The starting design is a 63-residue minibinder that lays two helices against a bacterial purine-nucleoside phosphorylase.

Target sequence: MILVSACLLGVNCRYDGTNNKNLELIKLLSEKNIFPVCPEELGELTTPRPPAEIQGREVLEKKGRVMNTDGQDVTEAFIKGAEETLKLAEENGVTTAILKARSPSCGSGKIYDGSFTGTLTEGDGVTAALLKRKNIKVYTEENFLESITEIENLDN

Starting binder: QDDDDDEDKLLIKILARMAPNFEKMLEKAPPDAGGDDSESRERQLRYFFKMFKRFLEIVLELQ

In silico complex, binder last:
């Protein structure tokens, strides 16, 4: 079972009510068992919603916050979404996730830096960080080809 | 025909793969141990149907 950010499959759960449909990824996954999620919606954020970025460092270690463009602190919602996502992942035997790159929830390795200027920094989104702590392998739509051998072995 | 016109077929394949996962969630042992297992199953079922409905709506808009 592969956990997948639902927006990559064409679900309109982005902050602006659109999606990040990736047909190459959908073709690869169409023959696999997947579990689509939107961690921000699982954290009870609406769609649409103001965009958010992580400010500071590790949110799960209380060294950072998630702030939206309306100046609201949405850290608790992001943590809740991450915890609900992990719970669903563990209940369904998920060992691999393909998450939306750069997202404050789902980004892996690179995320926006909290300035709302399109500037990237090193780091993980809140959900990606929590899944990695539980030894779930996290890829994004920008690097899932590195996981192709692992993906081909799942659900054979 | 054009291979790019097969997006509906790919999304239908994803919908079809979700149904066996739903069956597996239903086949978990009855909740002998208490309400936590029932609450988890209800949450998983509700989430599955939410996602299934959203995929179905995408397919219907492409028709």

Binder helix 1 runs along the target from K21 to P36, with L10, L11, I14 and M18 providing nonpolar contact. From helix 2, Y47, M51, F55 and I58 cover a largely hydrophobic surface that includes target L9, V11, F35, P36 and V37, while K50 and R54 form salt bridges to target E41. All structures here are modelled, so every effect on binding is a prediction, not a measurement.

Relative to the running best, here the starting design, S40R is predicted to strengthen the association with the target. The helix 2 serine only grazes target E91, whereas the longer arginine lies against it. Hydrogen bonds elsewhere also rearrange, so the gain may not be local. S40R is kept.

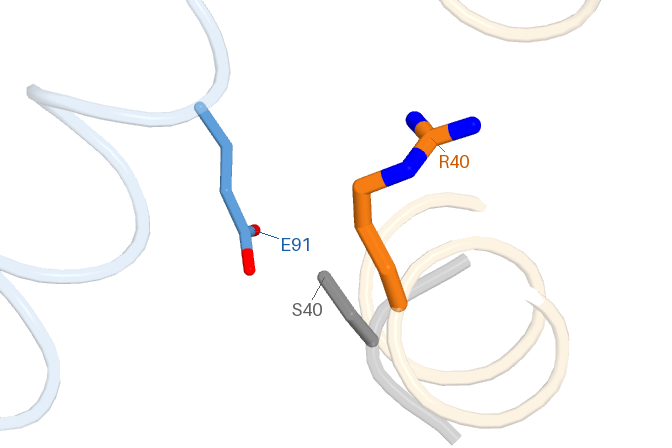
S40R beside target E91, with the old side chain gray, the new one orange and the target blue. Only one of the repeated predictions is pictured each time, with dashes for its possible hydrogen bonds; the text counts only contacts that most of the models share.

Modelled binding by the M51I mutant trails that of the running best. Both side chains reach target P36 from helix 2, but binder Q63 loses a hydrogen bond to the backbone of target G10. Branched isoleucine may fit less comfortably than flexible methionine, which stays.

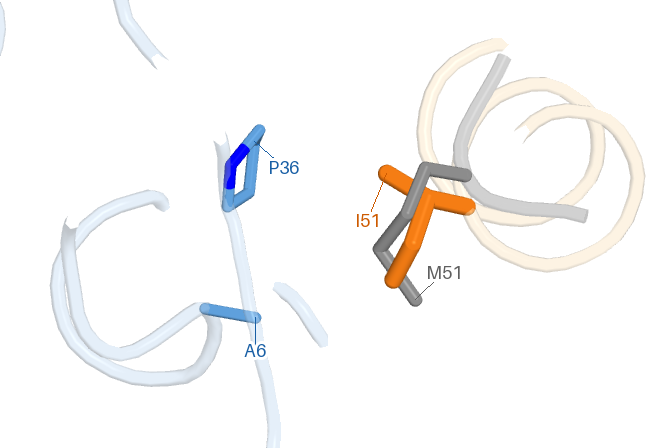
M51I with target A6 and P36.

Benchmarked against the running best, the E7D/R54E mutant ranks lower for predicted binding and is dropped. Binder E7 and R54 ordinarily form salt bridges with target K21 and E41, respectively, and the mutant cannot be placed reliably. Repulsion between binder E54 and target E41 is plausible, though the shorter acid at position 7 may contribute.

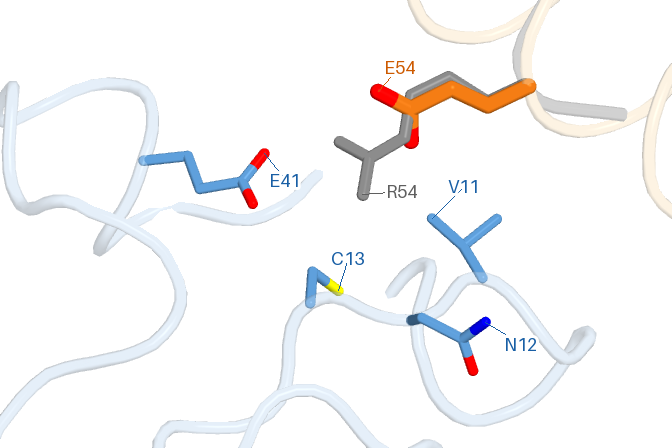
R54E with target V11, N12, C13 and E41.

The binder carrying D3E is expected to match the running best in binding the target. Neither acid holds a lasting contact from this spot at the start of helix 1, and D3 stays.

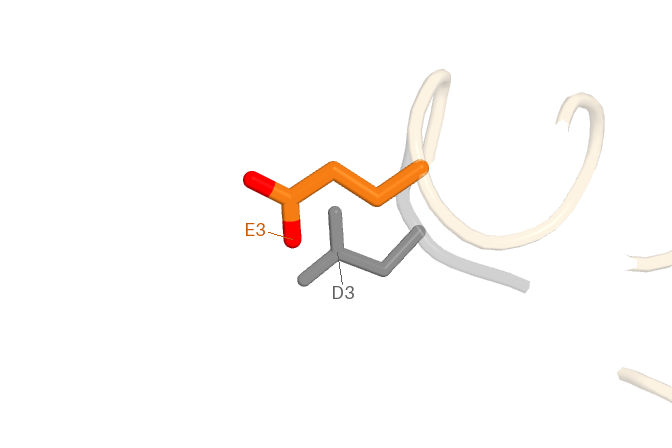
D3E, with no target residue near enough to draw.

For the E7H mutant, predicted affinity rises relative to the running best. This helix 1 position gives up its salt bridge to target K21 but still rests against K21 and L23, and it now hydrogen-bonds to the backbone of target L9. Binder D3 also meets target L23. The new contacts appear to outweigh the charge pair, and E7H is kept.

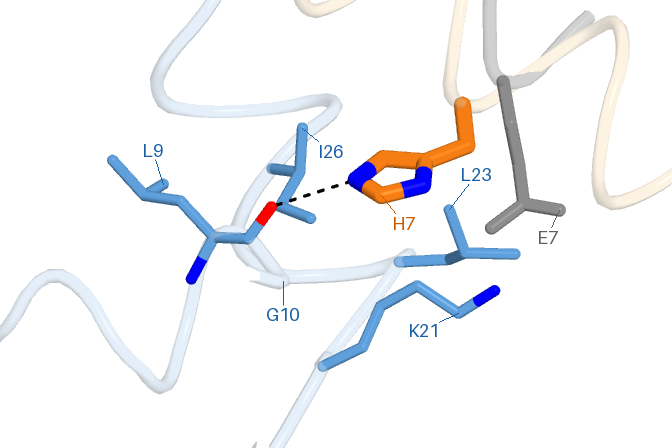
E7H among target L9, G10, K21, L23 and I26.

Adding L11E and M25V to the binder should, by prediction, make binding much weaker. In the running best these helix 1 residues make only glancing contact, L11 with target L9 and M25 with target E91 and N92. The mutant has no dependable pose. A charge beside a hydrophobic surface could be costly, but the effects cannot be separated, and both substitutions are dropped.

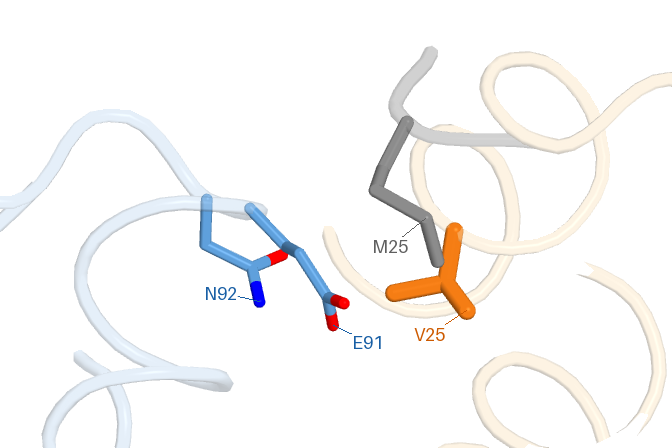
M25V near target E91 and N92.

Relative to the running best, R17K with K50R weakens the modelled association. On helix 1, lysine stays against target E31 and K32 but lacks arginine's hydrogen bond to N33. On helix 2, R50 fails to keep the salt bridge to target E41, and binder Y47 parts from target L42. Either polar loss could matter, and neither substitution is kept.

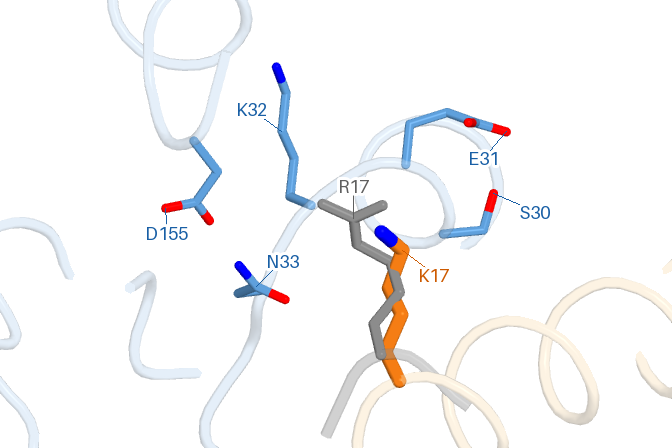
R17K with target S30, E31, K32, N33 and D155.

Predicted binding by the Y47L mutant falls far behind that of the running best. The helix 2 tyrosine spans target F35, P36, V37, L42 and L88 and hydrogen-bonds to the target backbone. Leucine instead meets target A6, V37 and C38, and the binder shifts, breaking its H7 bond to target L9. The ring and hydroxyl probably help fix the pose, and Y47 stays.

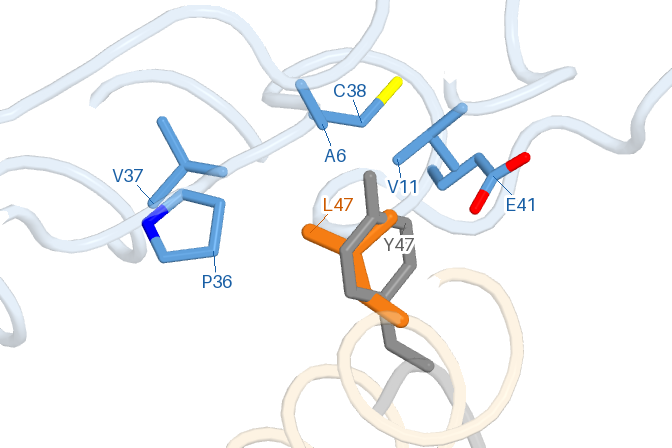
Y47L, with the old binder laid onto the new pose, beside target A6, V11, P36, V37, C38 and E41.

Benchmarked against the running best, the D6E/Q44S mutant ranks higher for computed binding. On helix 1, the longer E6 reaches a salt bridge with target K27, where aspartate has no stable partner. On helix 2, serine preserves glutamine's hydrogen bonds to target E91 and N92. Binder M25 and M51 also gain contact with target F35 and V37, respectively. Either substitution could be responsible, and both are carried forward.

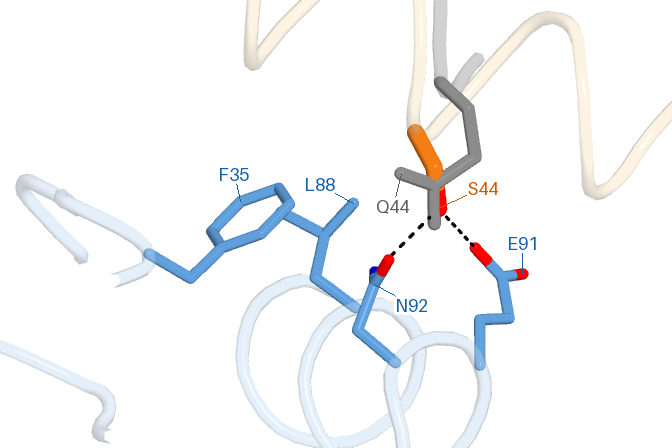
Q44S with target F35, L88, E91 and N92.

The binder carrying D4Y and M25I is predicted to underperform the running best by a wide margin. Tyrosine forfeits the salt bridge from D4 to target K21, and farther along helix 1, isoleucine only skims target F35, where methionine sits snugly. Binder H7 also loses its bond to target L9. Both mutants with a β-branched residue at position 25 fare poorly, but neither isolates it. The pair is discarded.

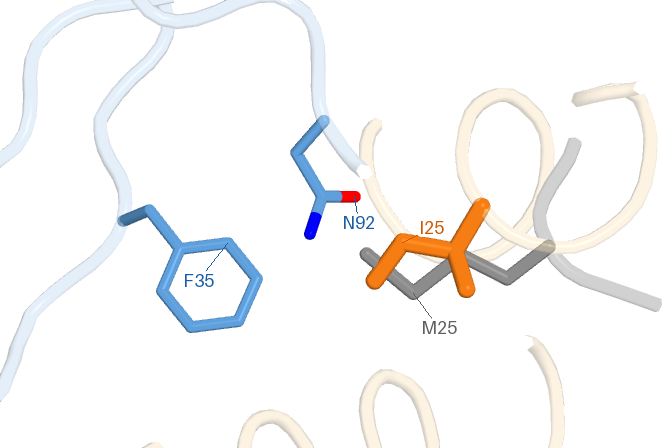
M25I beside target F35 and N92.

For D3E in this updated background, predicted affinity stays level with the running best. Binder D3 now has a salt bridge to target K21 and touches L23, while glutamate keeps only the L23 contact. That bridge seems to add little, and D3 is retained.

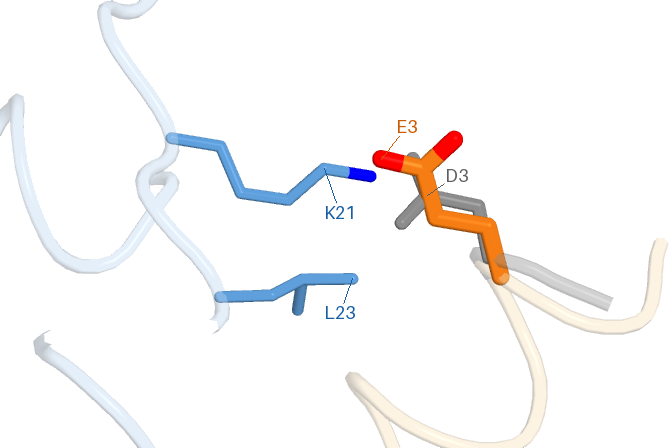
D3E with target K21 and L23.

Adding R43Q and Y47F is expected to make binding much weaker. Both lie on helix 2. Glutamine removes the charge that pairs with target E91, and phenylalanine lacks the hydroxyl available to bond to the backbone of target C38. No trustworthy pose emerges to show which loss matters more, and neither substitution is kept.

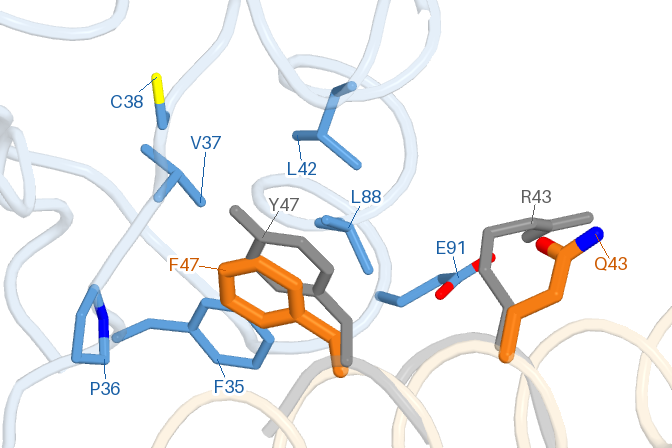
Y47F and R43Q, laid onto the earlier design's pose, with target F35, P36, V37, C38, L42, L88 and E91.

Relative to the running best, D5R with F55L strengthens the predicted association. Position 5 on helix 1 makes no persistent contact either way. On helix 2, leucine keeps phenylalanine's hydrophobic contacts with target L9 and V11 but loses P36, and binder M51 leaves target V37. The contacts do not explain the gain. Both substitutions are kept.

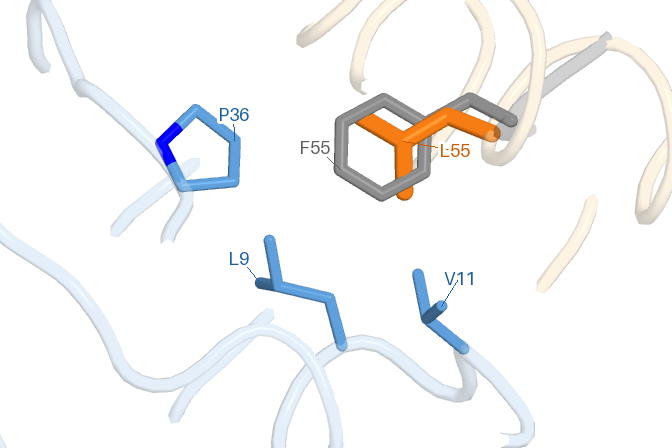
F55L with target L9, V11 and P36.

Modelled binding by the L10G/R41K mutant trails that of the running best. Binder L10 leans from helix 1 onto target I26 and K27, whereas glycine only brushes I26 and S30. Position 41 on helix 2 has no regular partner in either form, making the missing leucine the likelier cause. Both substitutions are dropped.

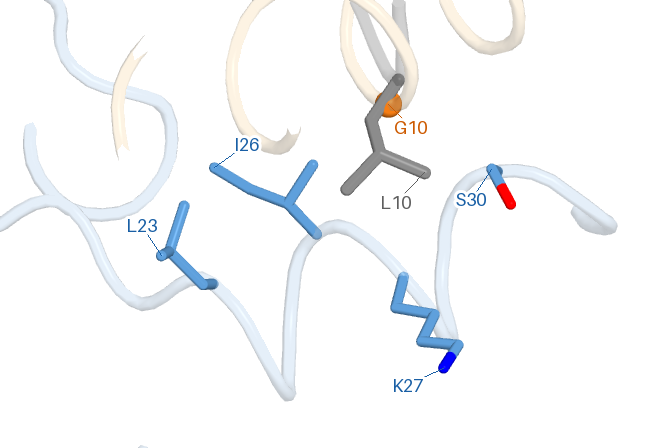
L10G with target L23, I26, K27 and S30.

Benchmarked against the current running best, the D3E mutant ranks about equally for predicted binding. Either acid lies against target L23, so the extra methylene appears to offer nothing, and D3 stays.

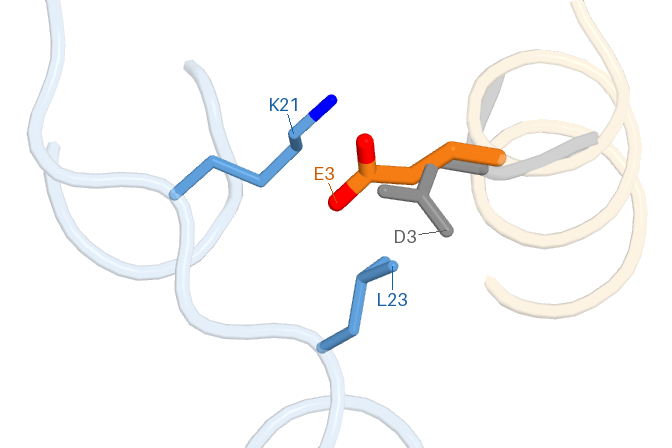
D3E beside target K21 and L23.

The binder carrying R41K and R46A roughly matches the running best in computed binding. Neither helix 2 position engages the target consistently before or after, which probably explains the tolerance. The pair is not adopted.

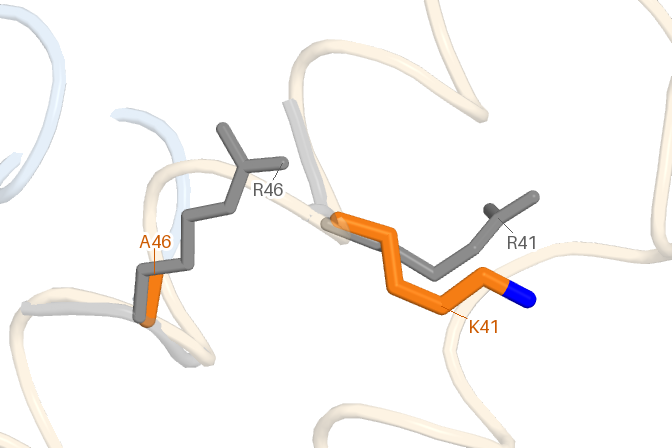
R41K and R46A, with no target residue near enough to draw.

For the N21R/R40S mutant, predicted affinity stays about level with the running best. On helix 1, R21 touches target M1 as asparagine does. The restored S40 now both contacts and hydrogen-bonds to target E91, while binder M25 leaves target F35. Arginine at 40 may be dispensable in this background, unless N21R offsets its loss. Neither substitution is kept.

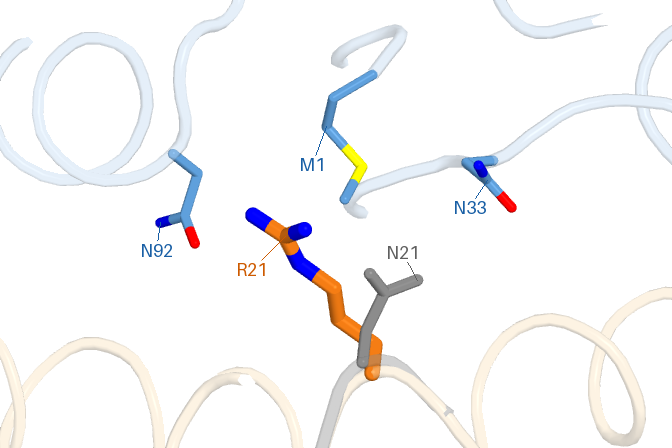
N21R with target M1, N33 and N92.

Adding N21K is expected to leave binding much the same. The binder's lysine keeps the contact with target M1 and extends to N33, which also gains a hydrogen bond from binder R17. These additions bring no evident benefit, and N21 stays.

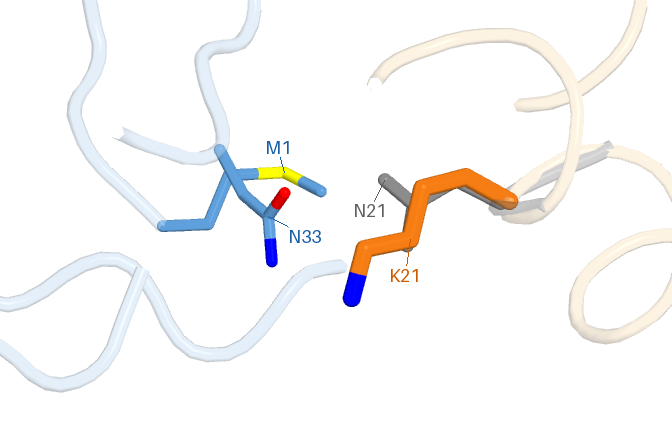
N21K with target M1 and N33.

Relative to the running best, L10G alone weakens the predicted association. Leucine's contact with target I26 and K27 again dwindles to a light touch on I26 and S30, although binder I14 picks up target L29. The decline therefore does not need R41K. Lost nonpolar contact and glycine's poor helix propensity are both plausible causes, and L10 stays.

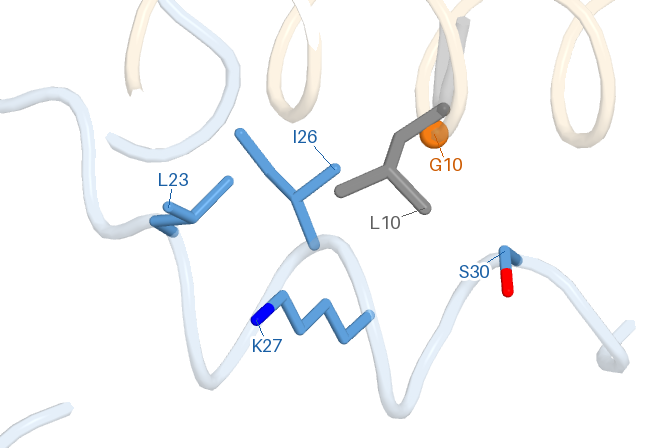
L10G beside target L23, I26, K27 and S30.

The overall best design carries D5R, D6E, E7H, S40R, Q44S and F55L. It is predicted to bind far better than the start, and its interface is modelled with confidence.

Final binder: QDDDREHDKLLIKILARMAPNFEKMLEKAPPDAGGDDSERRERSLRYFFKMFKRLLEIVLELQ

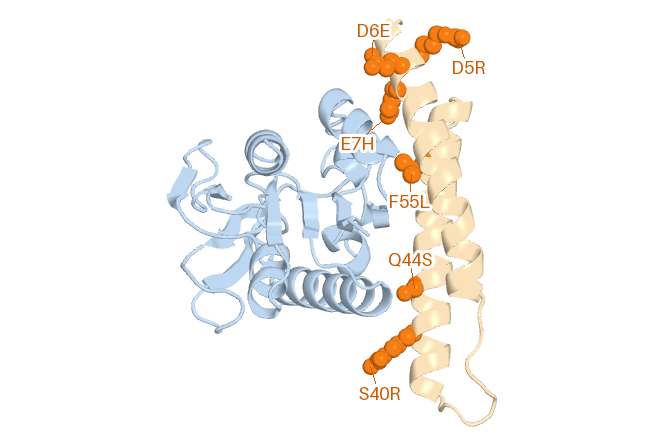
The final complex, with the target pale blue, the binder pale orange and side chains that differ from the start as orange spheres.

The predictions favor a hydrophobic center held in place by hydrogen bonds to the target backbone. On binder helix 2, that means tyrosine at 47 against target F35, V37, L42 and L88, methionine at 51 over target P36, and a nonpolar residue such as leucine at 55 beside target L9 and V11. On helix 1, it means histidine at 7 for the backbone of target L9 and leucine at 10 against target I26 and K27.

Around that center, the evidence comes mostly from paired substitutions and is less certain. It favors binder R54 and R43 facing target E41 and E91, D4 near target K21, R17 beside target E31 and K32, a hydrogen-bonding residue such as serine at 44, and methionine at 25. Binder positions 3, 21, 41 and 46 appear tolerant of the substitutions tried. The predictions argue directly against leucine at 47, isoleucine at 51 and glycine at 10, and more tentatively against phenylalanine at 47, acids at 11 or 54, and β-branching at 25.